# Designing a nanobody against a MIP18 family-like domain-containing protein

Target, a MIP18 family-like domain-containing protein: MDQNEELKEKIIAELKKIFDPEIPINIYDLGFIYDIGIDNGKVHILMTLTVPGCPIHHILTRQIKEQLSRLDGIEEVDVELTFEPRWSVEKITEDGKARLRELGYNV

Starting nanobody, numbered sequentially along the chain: QVQLVESGGGLVQAGGSLRLSCTASGRTSSIAAMAWFRQAPGKEREFLATVTWNLGHAYYMDSVKGRFTISRDKGKNTVYLQMDSLKPEDTAVYYCTARGFRSGGYDYWGQGTQVTVSS

A model of the two together, with the target as the first chain:
């Protein structure tokens, strides 16, 4: 009954281990993960980036698939990029904002 | 196939509040996000707000930010639009819409519900 909620929490924990190559903030706290769908061992990650055409998309997609494939109960990972809605600084989590302030950003 | 039915529209005085509801039925397990649009007579359809289904990540257009709140109840397959501090300019037909993963956009639309804000 709550197996997908447990798996979602584990997925979030793994996403928090994946960092933006230019900013040492994990992709979940940066607000890059818009949604996580789970369907019979198939995981859909809906994600964004700060601008379209960013070359790090393929790097992050590979890392997401590698990290999530280690979890029990995941047979397949699909990573979908969207810019609707466009990312904004408001999507950064409170933990992400705290980390950015430690690095000197005005957030 | 996903069917969307809006409700909660009506006549309200300026400064008042309304809550719109949109209930999804059919193959709702594939919904990734739901959104609200509106269309005033003679104008193009305007995006207002969206919420992602599983994580609840919301985004608002500046024109409604701070006045409108989008939320969802996964157990009832329903998305809401709480509209506060309504202005006559908010008068429009309000549409609920949904997208699935990998859909490329919003593919499912409700019939619309009229909101009229009188001065």
């Amino acid at each position: 009954m709550d197996q997908n909620e447990e798996l979602k929490e584990k997925i979030i924990a793994e996403l928090k281990k994946i960092f933006d190559p230019e900013i040492p903030i994990n992709i979940y706290d940066l607000g890059f993960i818009y949604d996580i769908g789970i369907d019979n061992g198939k995981v859909h990650i809906l994600m964004t980036l700060t601008v379209p055409g960013c070359p790090i998309h393929h790097i992050l997609t590979r890392q997401i698939k590698e990290q999530l494939s280690r979890l029990d109960g995941i047979e397949e990972v699909d990573v979908e990029l969207t810019f609707e809605p466009r990312w904004s600084v408001e999507k950064i989590t409170e933990d992400g904002k705290a980390r950015l302030r430690e690095l000197g950003y005005n957030v | 196939q996903v069917q969307l039915v809006e409700s909660g529209g009506g006549l309200v005085q300026a400064g008042g509040s309304l809550r719109l509801s949109c209930t999804a039925s059919g193959r709702t397990s594939s919904i990734a996000a739901m959104a609200w649009f509106r269309q005033a007579p003679g104008k193009e359809r305007e995006f207002l707000a969206t919420v992602t289904w599983n994580l609840g990540h919301a985004y608002y257009m500046d024109s409604v930010k701070g006045r409108f709140t989008i939320s969802r109840d996964k157990g009832k397959n329903t998305v809401y639009l709480q509209m506060d501090s309504l202005k006559p300019e908010d008068t429009a037909v309000y549409y609920c819409t949904a997208r699935g993963f990998r859909s490329g956009g919003y593919d499912y639309w409700g019939q619309g519900t009229q909101v009229t804000v009188s001065s």

All structures and binding outcomes here are computed predictions, not measurements.

## CDR2 and the target's Asp35 strand

Q: The binder's Leu55 rests on target Ile33, Asp35 and Ile36, and its backbone hydrogen-bonds to Asp35. What does Leu55Phe do?

A: The candidate comes out far behind the starting design in the prediction, with no reliable binding position. A rigid ring may not fit where leucine does.

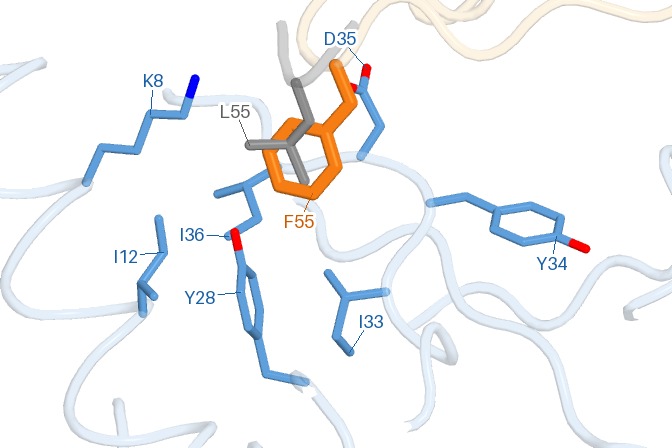
Leu55Phe near target Ile33, Asp35 and Ile36, with the old side chain gray, the new one orange and target residues blue. These views use one predicted model apiece and draw its polar contacts as dashes; the discussion ignores those that don't recur across predictions.

Q: How does Leu55Arg, a flexible, charged replacement for that leucine beside target Asp35, fare?

A: Computed binding goes down sharply, and no convincing complex emerges. The neighboring isoleucines probably suit a compact hydrocarbon better than a long, charged chain.

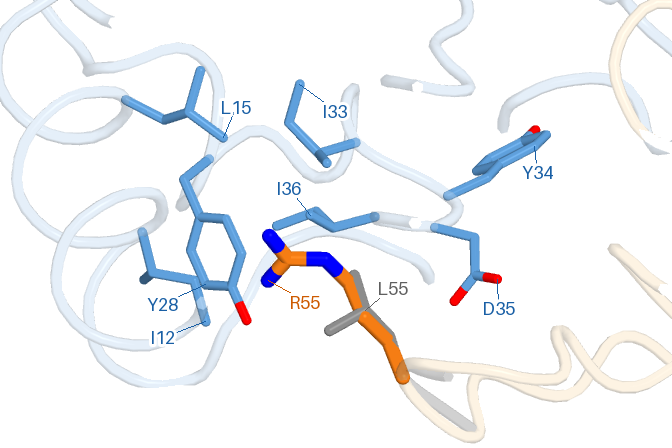
Leu55Arg, laid onto the starting design's pose, near target Ile33, Asp35 and Ile36.

## CDR3 and the target's strands

Q: Binder Gly100 makes no lasting contact with the target. What follows from Gly100Val?

A: The modelled interface improves, making this the best design so far. Valine has no steady contact either, but other binder residues shift. Arg99 gains packing on target Leu46 and a hydrogen bond to Thr82, and Tyr59 meets target Lys91. Leu55 leaves target Ile33, while Arg102 loses its hydrogen bond to target Val79's backbone and its packing on Glu80. Valine may help indirectly by restricting the loop's flexibility.

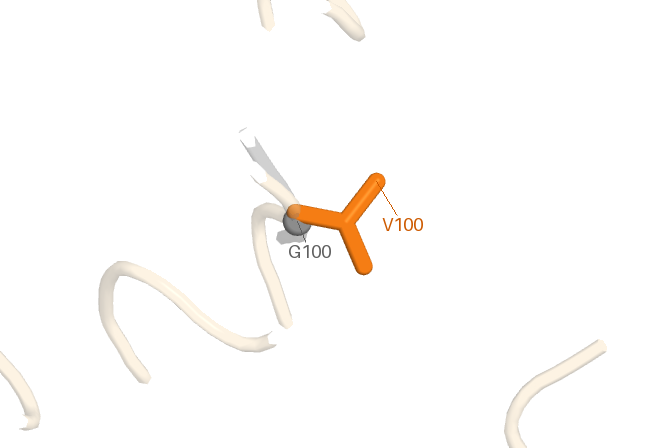
Gly100Val, with no target residue close enough to draw.

Q: Binder Arg102 now forms salt bridges with target Glu76 and Asp78, lies against His44 and Asp78, and hydrogen-bonds through its backbone to Glu80. What happens with Arg102Tyr?

A: It falls far behind the best design so far in the prediction, and its placement becomes uncertain. A broad ring may be hard to accommodate on this acidic patch.

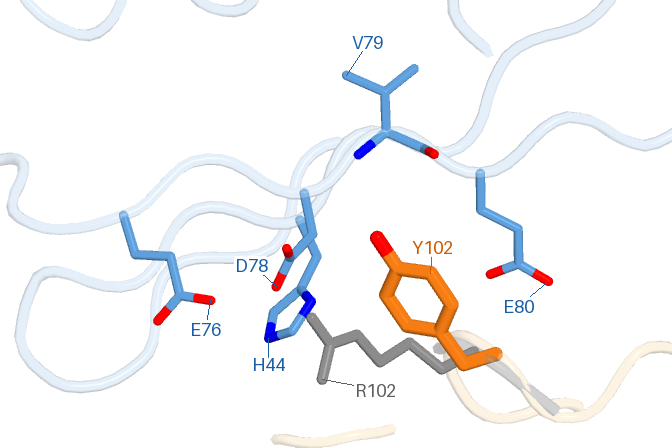
Arg102Tyr near target His44, Glu76, Asp78 and Glu80.

Q: What about Arg102Gly, which removes the side chain making those salt bridges?

A: Computed binding is about level, so arginine stays. Glycine keeps only the backbone hydrogen bond to target Glu80. The salt bridges therefore seem dispensable, which suggests that tyrosine's problem is its ring.

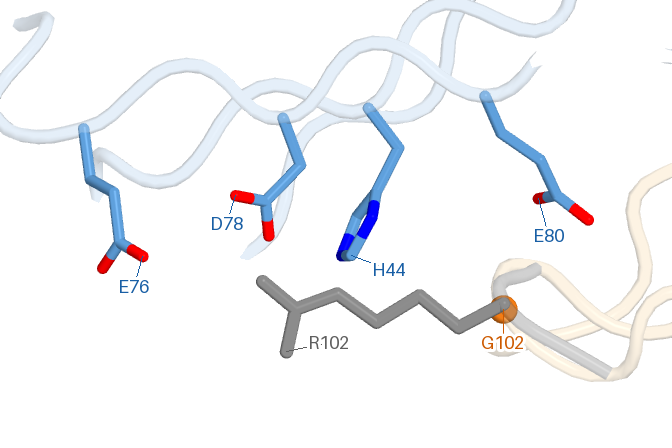
Arg102Gly near target Glu76, Asp78 and Glu80.

Q: Binder Arg99 pairs with target Glu80, hydrogen-bonds to Thr82 and leans on Leu46 and Thr82. Where does Arg99Trp lead?

A: The modelled interface deteriorates greatly, leaving no dependable pose. Tryptophan cannot make the salt bridge and is much wider, and either change could be responsible.

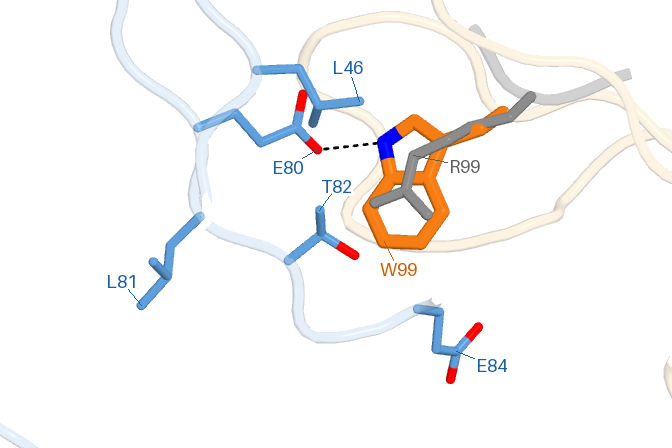
Arg99Trp near target Leu46, Glu80 and Thr82.

Q: Binder Phe101 lies across target Asp35, Gly37, His44 and Leu46. What does the added hydroxyl of Phe101Tyr change?

A: Computed binding goes up, and tyrosine joins Val100 in the best design so far. The ring stays against target Gly37 and His44, though not Leu46, and new hydrogen bonds reach Asp35 and the Gly37 backbone. Binder Arg102 also regains its packing on target Glu80. The hydroxyl probably helps by finding polar partners that phenylalanine cannot use.

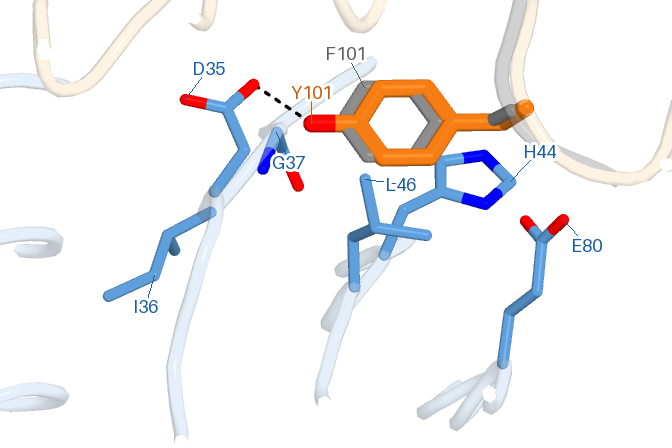
Phe101Tyr near target Asp35, Gly37, His44 and Leu46.

## CDR1 and CDR2

Q: Binder Ala32 only grazes target Asp35 and Leu46. What is the effect of Ala32Tyr?

A: This candidate comes out far behind in the prediction, without a credible docked arrangement. Alanine's light contact may reflect a narrow gap with no room for a ring.

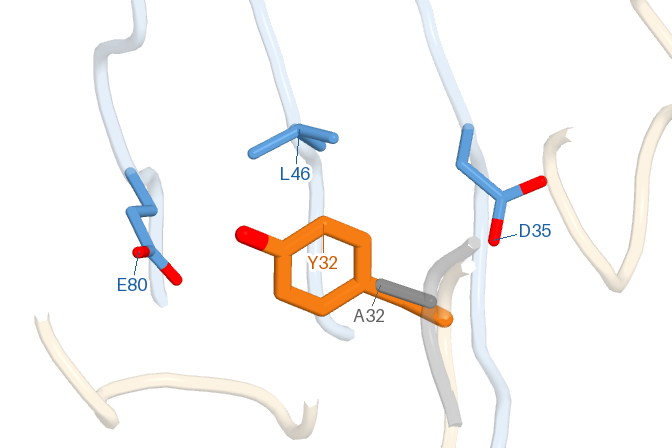
Ala32Tyr near target Asp35, Leu46 and Glu80.

Q: Binder Leu55 still contacts target Asp35 and Ile36. How does its isomer do in Leu55Ile?

A: Computed binding goes down. Isoleucine keeps those contacts and the backbone hydrogen bond to Asp35, and even adds target Tyr34, so the contacts do not explain the loss. Branching closer to the backbone may suit this loop less well.

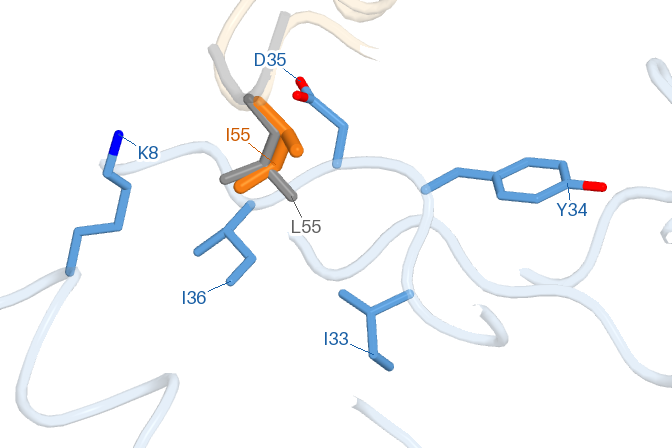
Leu55Ile near target Tyr34, Asp35 and Ile36.

Q: Binder Ala33 has no steady partner on the target. What does Ala33Met bring?

A: The candidate comes out ahead in the prediction, and the best design so far now carries Met33, Val100 and Tyr101. Methionine reaches target Tyr34, Leu46 and Pro85, and binder Thr50 also settles against Pro85. The flexible, nonpolar chain likely fills a hydrophobic space that alanine leaves empty.

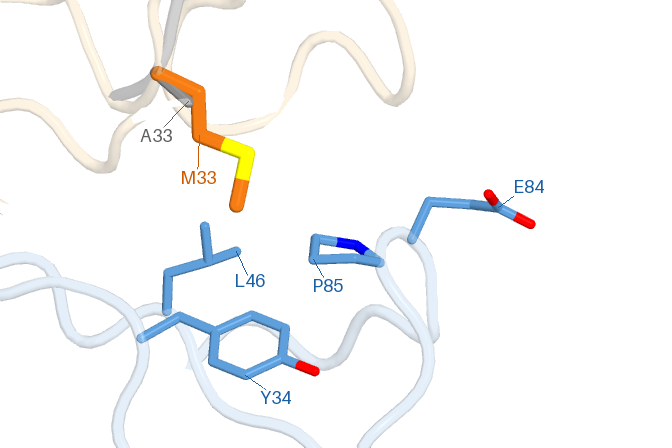
Ala33Met near target Tyr34, Leu46 and Pro85.

Q: With binder Leu55 still against target Asp35 and Ile36, what does Leu55Tyr do?

A: The modelled interface deteriorates severely, and the binder has no trustworthy placement. As with phenylalanine, the ring is probably too bulky, and a hydroxyl does not compensate.

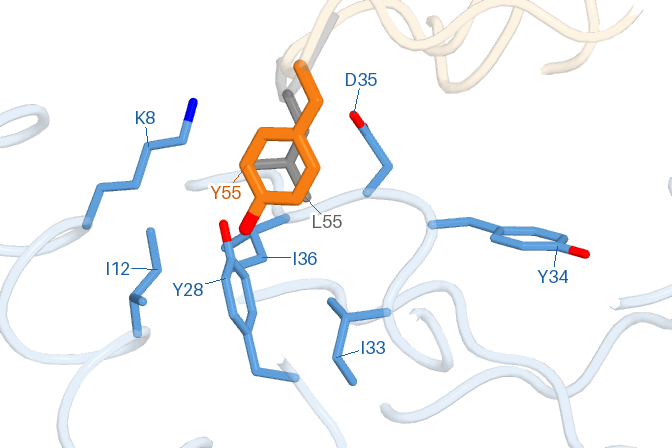
Leu55Tyr near target Ile33, Asp35 and Ile36.

Q: Binder Ser29 just brushes target Asp39. How does Ser29Phe compare?

A: Computed binding is essentially unchanged, and serine is kept. The ring does rest on Asp39, but a carboxylate presumably offers little to a hydrophobic group.

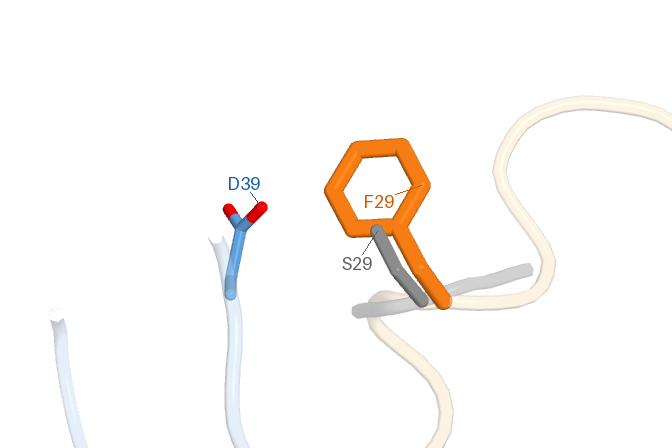
Ser29Phe near target Asp39.

Q: Binder Asn54 nestles against target Asp35 and Ile36. It hydrogen-bonds to Asp35 and the Ile36 backbone, while its own backbone bonds to Lys8 and Asp35. What results from Asn54Asp?

A: Computed binding goes down steeply. Aspartate gains a salt bridge with target Lys8 and keeps the backbone bond to Asp35, but loses the other hydrogen bonds and sits near the negative Glu5 and Asp35. Binder Trp53 gains a backbone bond to target Asp35, while Tyr101 stops packing there and Lys74 approaches the like-charged target Lys8. Repulsion and the loss of the amide's hydrogen-bond donor likely outweigh the gains.

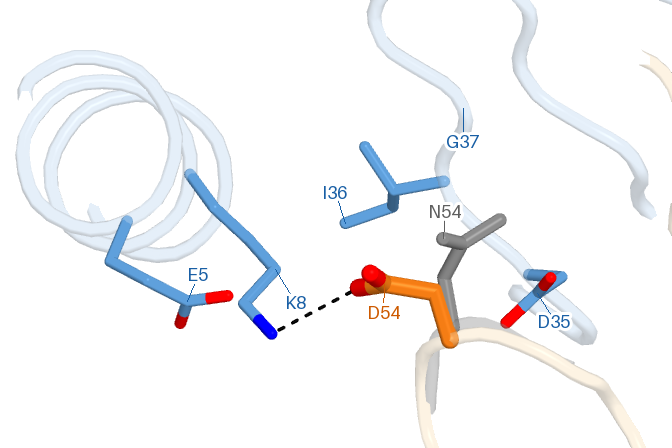
Asn54Asp near target Glu5, Lys8, Asp35 and Ile36.

## CDR3 and CDR2 across the target's strands and loop

Q: Binder Tyr101 covers target Asp35, Gly37 and His44, hydrogen-bonding to the first two. What happens when Tyr101Ser puts a hydroxyl on a short side chain?

A: The modelled interface deteriorates. Serine touches only target His44, and binder Arg99 loses a hydrogen bond to target Glu84's backbone. The ring seems necessary both for packing and for carrying the hydroxyl to its partners.

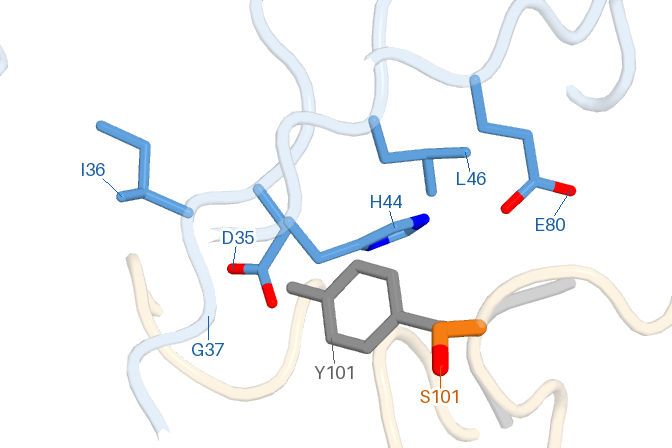
Tyr101Ser near target Asp35, Gly37 and His44.

Q: Binder Tyr59 sits against target Pro85 and Lys91. How does Tyr59Lys perform?

A: It comes out behind in the prediction. Lysine keeps the Pro85 contact but not Lys91. Binder Thr50 leaves target Pro85, while Tyr101 picks up target Leu46. A flat ring probably covers proline better than a thin, charged chain does.

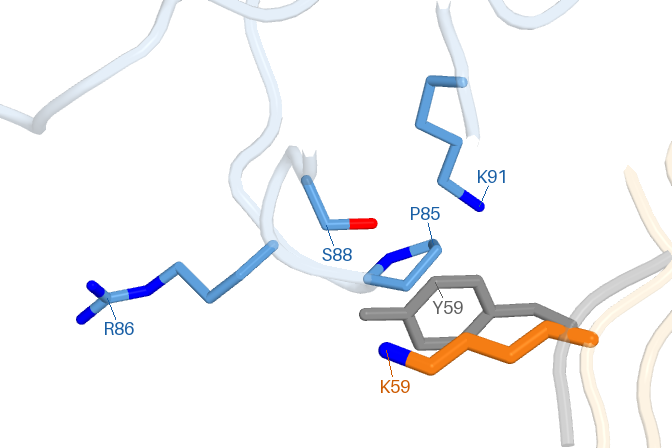
Tyr59Lys near target Pro85 and Lys91.

Q: Binder Leu55 packs beside target Ile36 and bonds to Asp35 through its backbone. What comes of Leu55Pro?

A: Computed binding goes down heavily, with no well-defined complex. Proline lacks a backbone NH and constrains the loop, so it may disrupt the bond to Asp35 as well as leucine's fit.

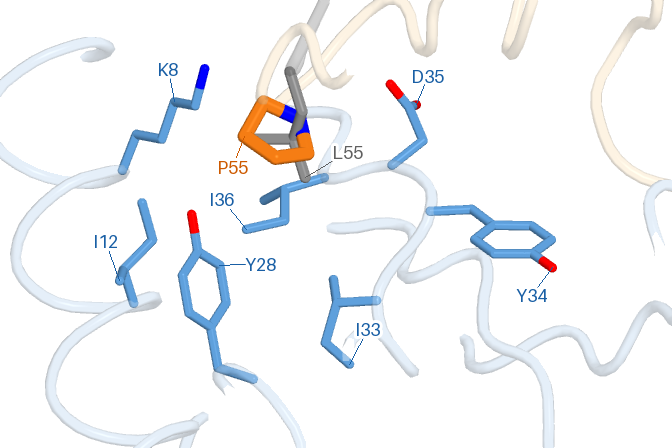
Leu55Pro near target Asp35 and Ile36.

Q: What if Tyr101Asp puts a carboxylate in place of the binder's ring over target Asp35, Gly37 and His44?

A: The modelled interface deteriorates drastically. Aspartate touches and hydrogen-bonds to target His44 alone. Binder Thr50 loses target Pro85, and Arg99 loses its bond to target Glu84. Like serine, aspartate lacks the ring's reach, and its negative charge in an acidic region may explain the larger drop.

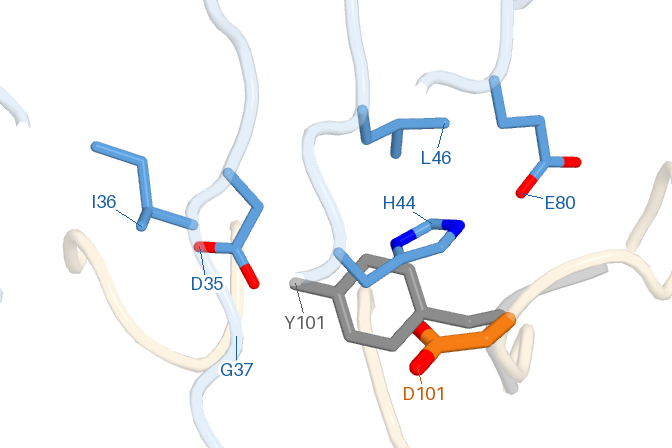
Tyr101Asp near target Asp35, His44 and Glu80.

Q: How does Tyr59Arg do as a replacement for the binder's ring against target Pro85 and Lys91?

A: The candidate comes out behind in the prediction. Arginine keeps the Pro85 contact but brings positive charge near Lys91. As with lysine, binder Thr50 leaves target Pro85 and Tyr101 gains target Leu46. Both results suggest that this site prefers a neutral ring to a positive chain.

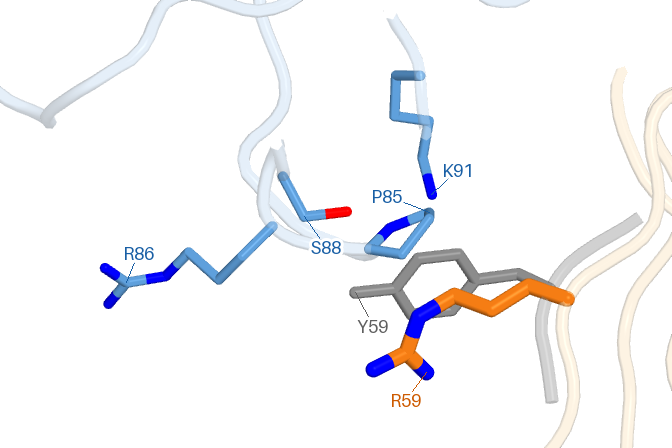
Tyr59Arg near target Pro85 and Lys91.

## The whole interface

The best design overall combines Ala33Met, Gly100Val and Phe101Tyr. It comes out far ahead of the starting design in the prediction, with a confidently modelled interface.

Final sequence: QVQLVESGGGLVQAGGSLRLSCTASGRTSSIAMMAWFRQAPGKEREFLATVTWNLGHAYYMDSVKGRFTISRDKGKNTVYLQMDSLKPEDTAVYYCTARVYRSGGYDYWGQGTQVTVSS

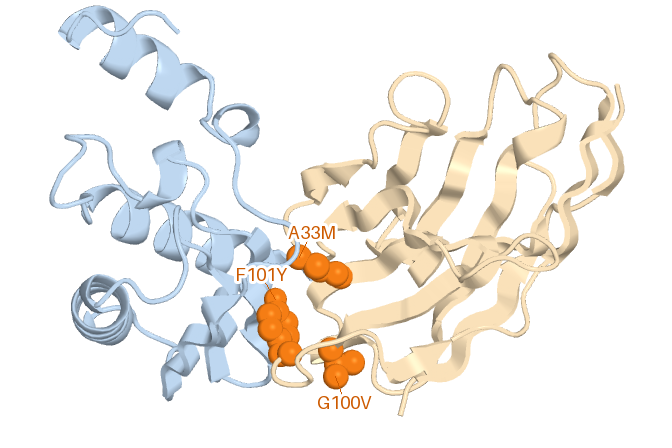
The final complex, with the target pale blue, the binder pale orange and side chains that differ from the start as orange spheres.

The predictions favor a binder that surrounds target Asp35 with neutral hydrogen-bonding groups. Binder Asn54 supplies an amide, and Tyr101 supplies a hydroxyl on a ring that also covers target Gly37 and His44. Binder Leu55 fits against target Asp35 and Ile36 better than any replacement tried, and the untested Thr52 bonds to target Tyr34's backbone.

They also favor a flexible hydrophobic chain at binder position 33, reaching target Tyr34, Leu46 and Pro85, and tyrosine at binder position 59 against target Pro85 and Lys91. In CDR3, Arg99 pairs with target Glu80 and Val100 seems to support the loop, while Arg102's side chain appears optional.

The substitutions to avoid, according to the predictions, are aromatic rings at binder positions 32, 55, 99 and 102, negative charge at 54 or 101, a short side chain at 101, positive charge at 55 or 59, and proline or isoleucine at 55.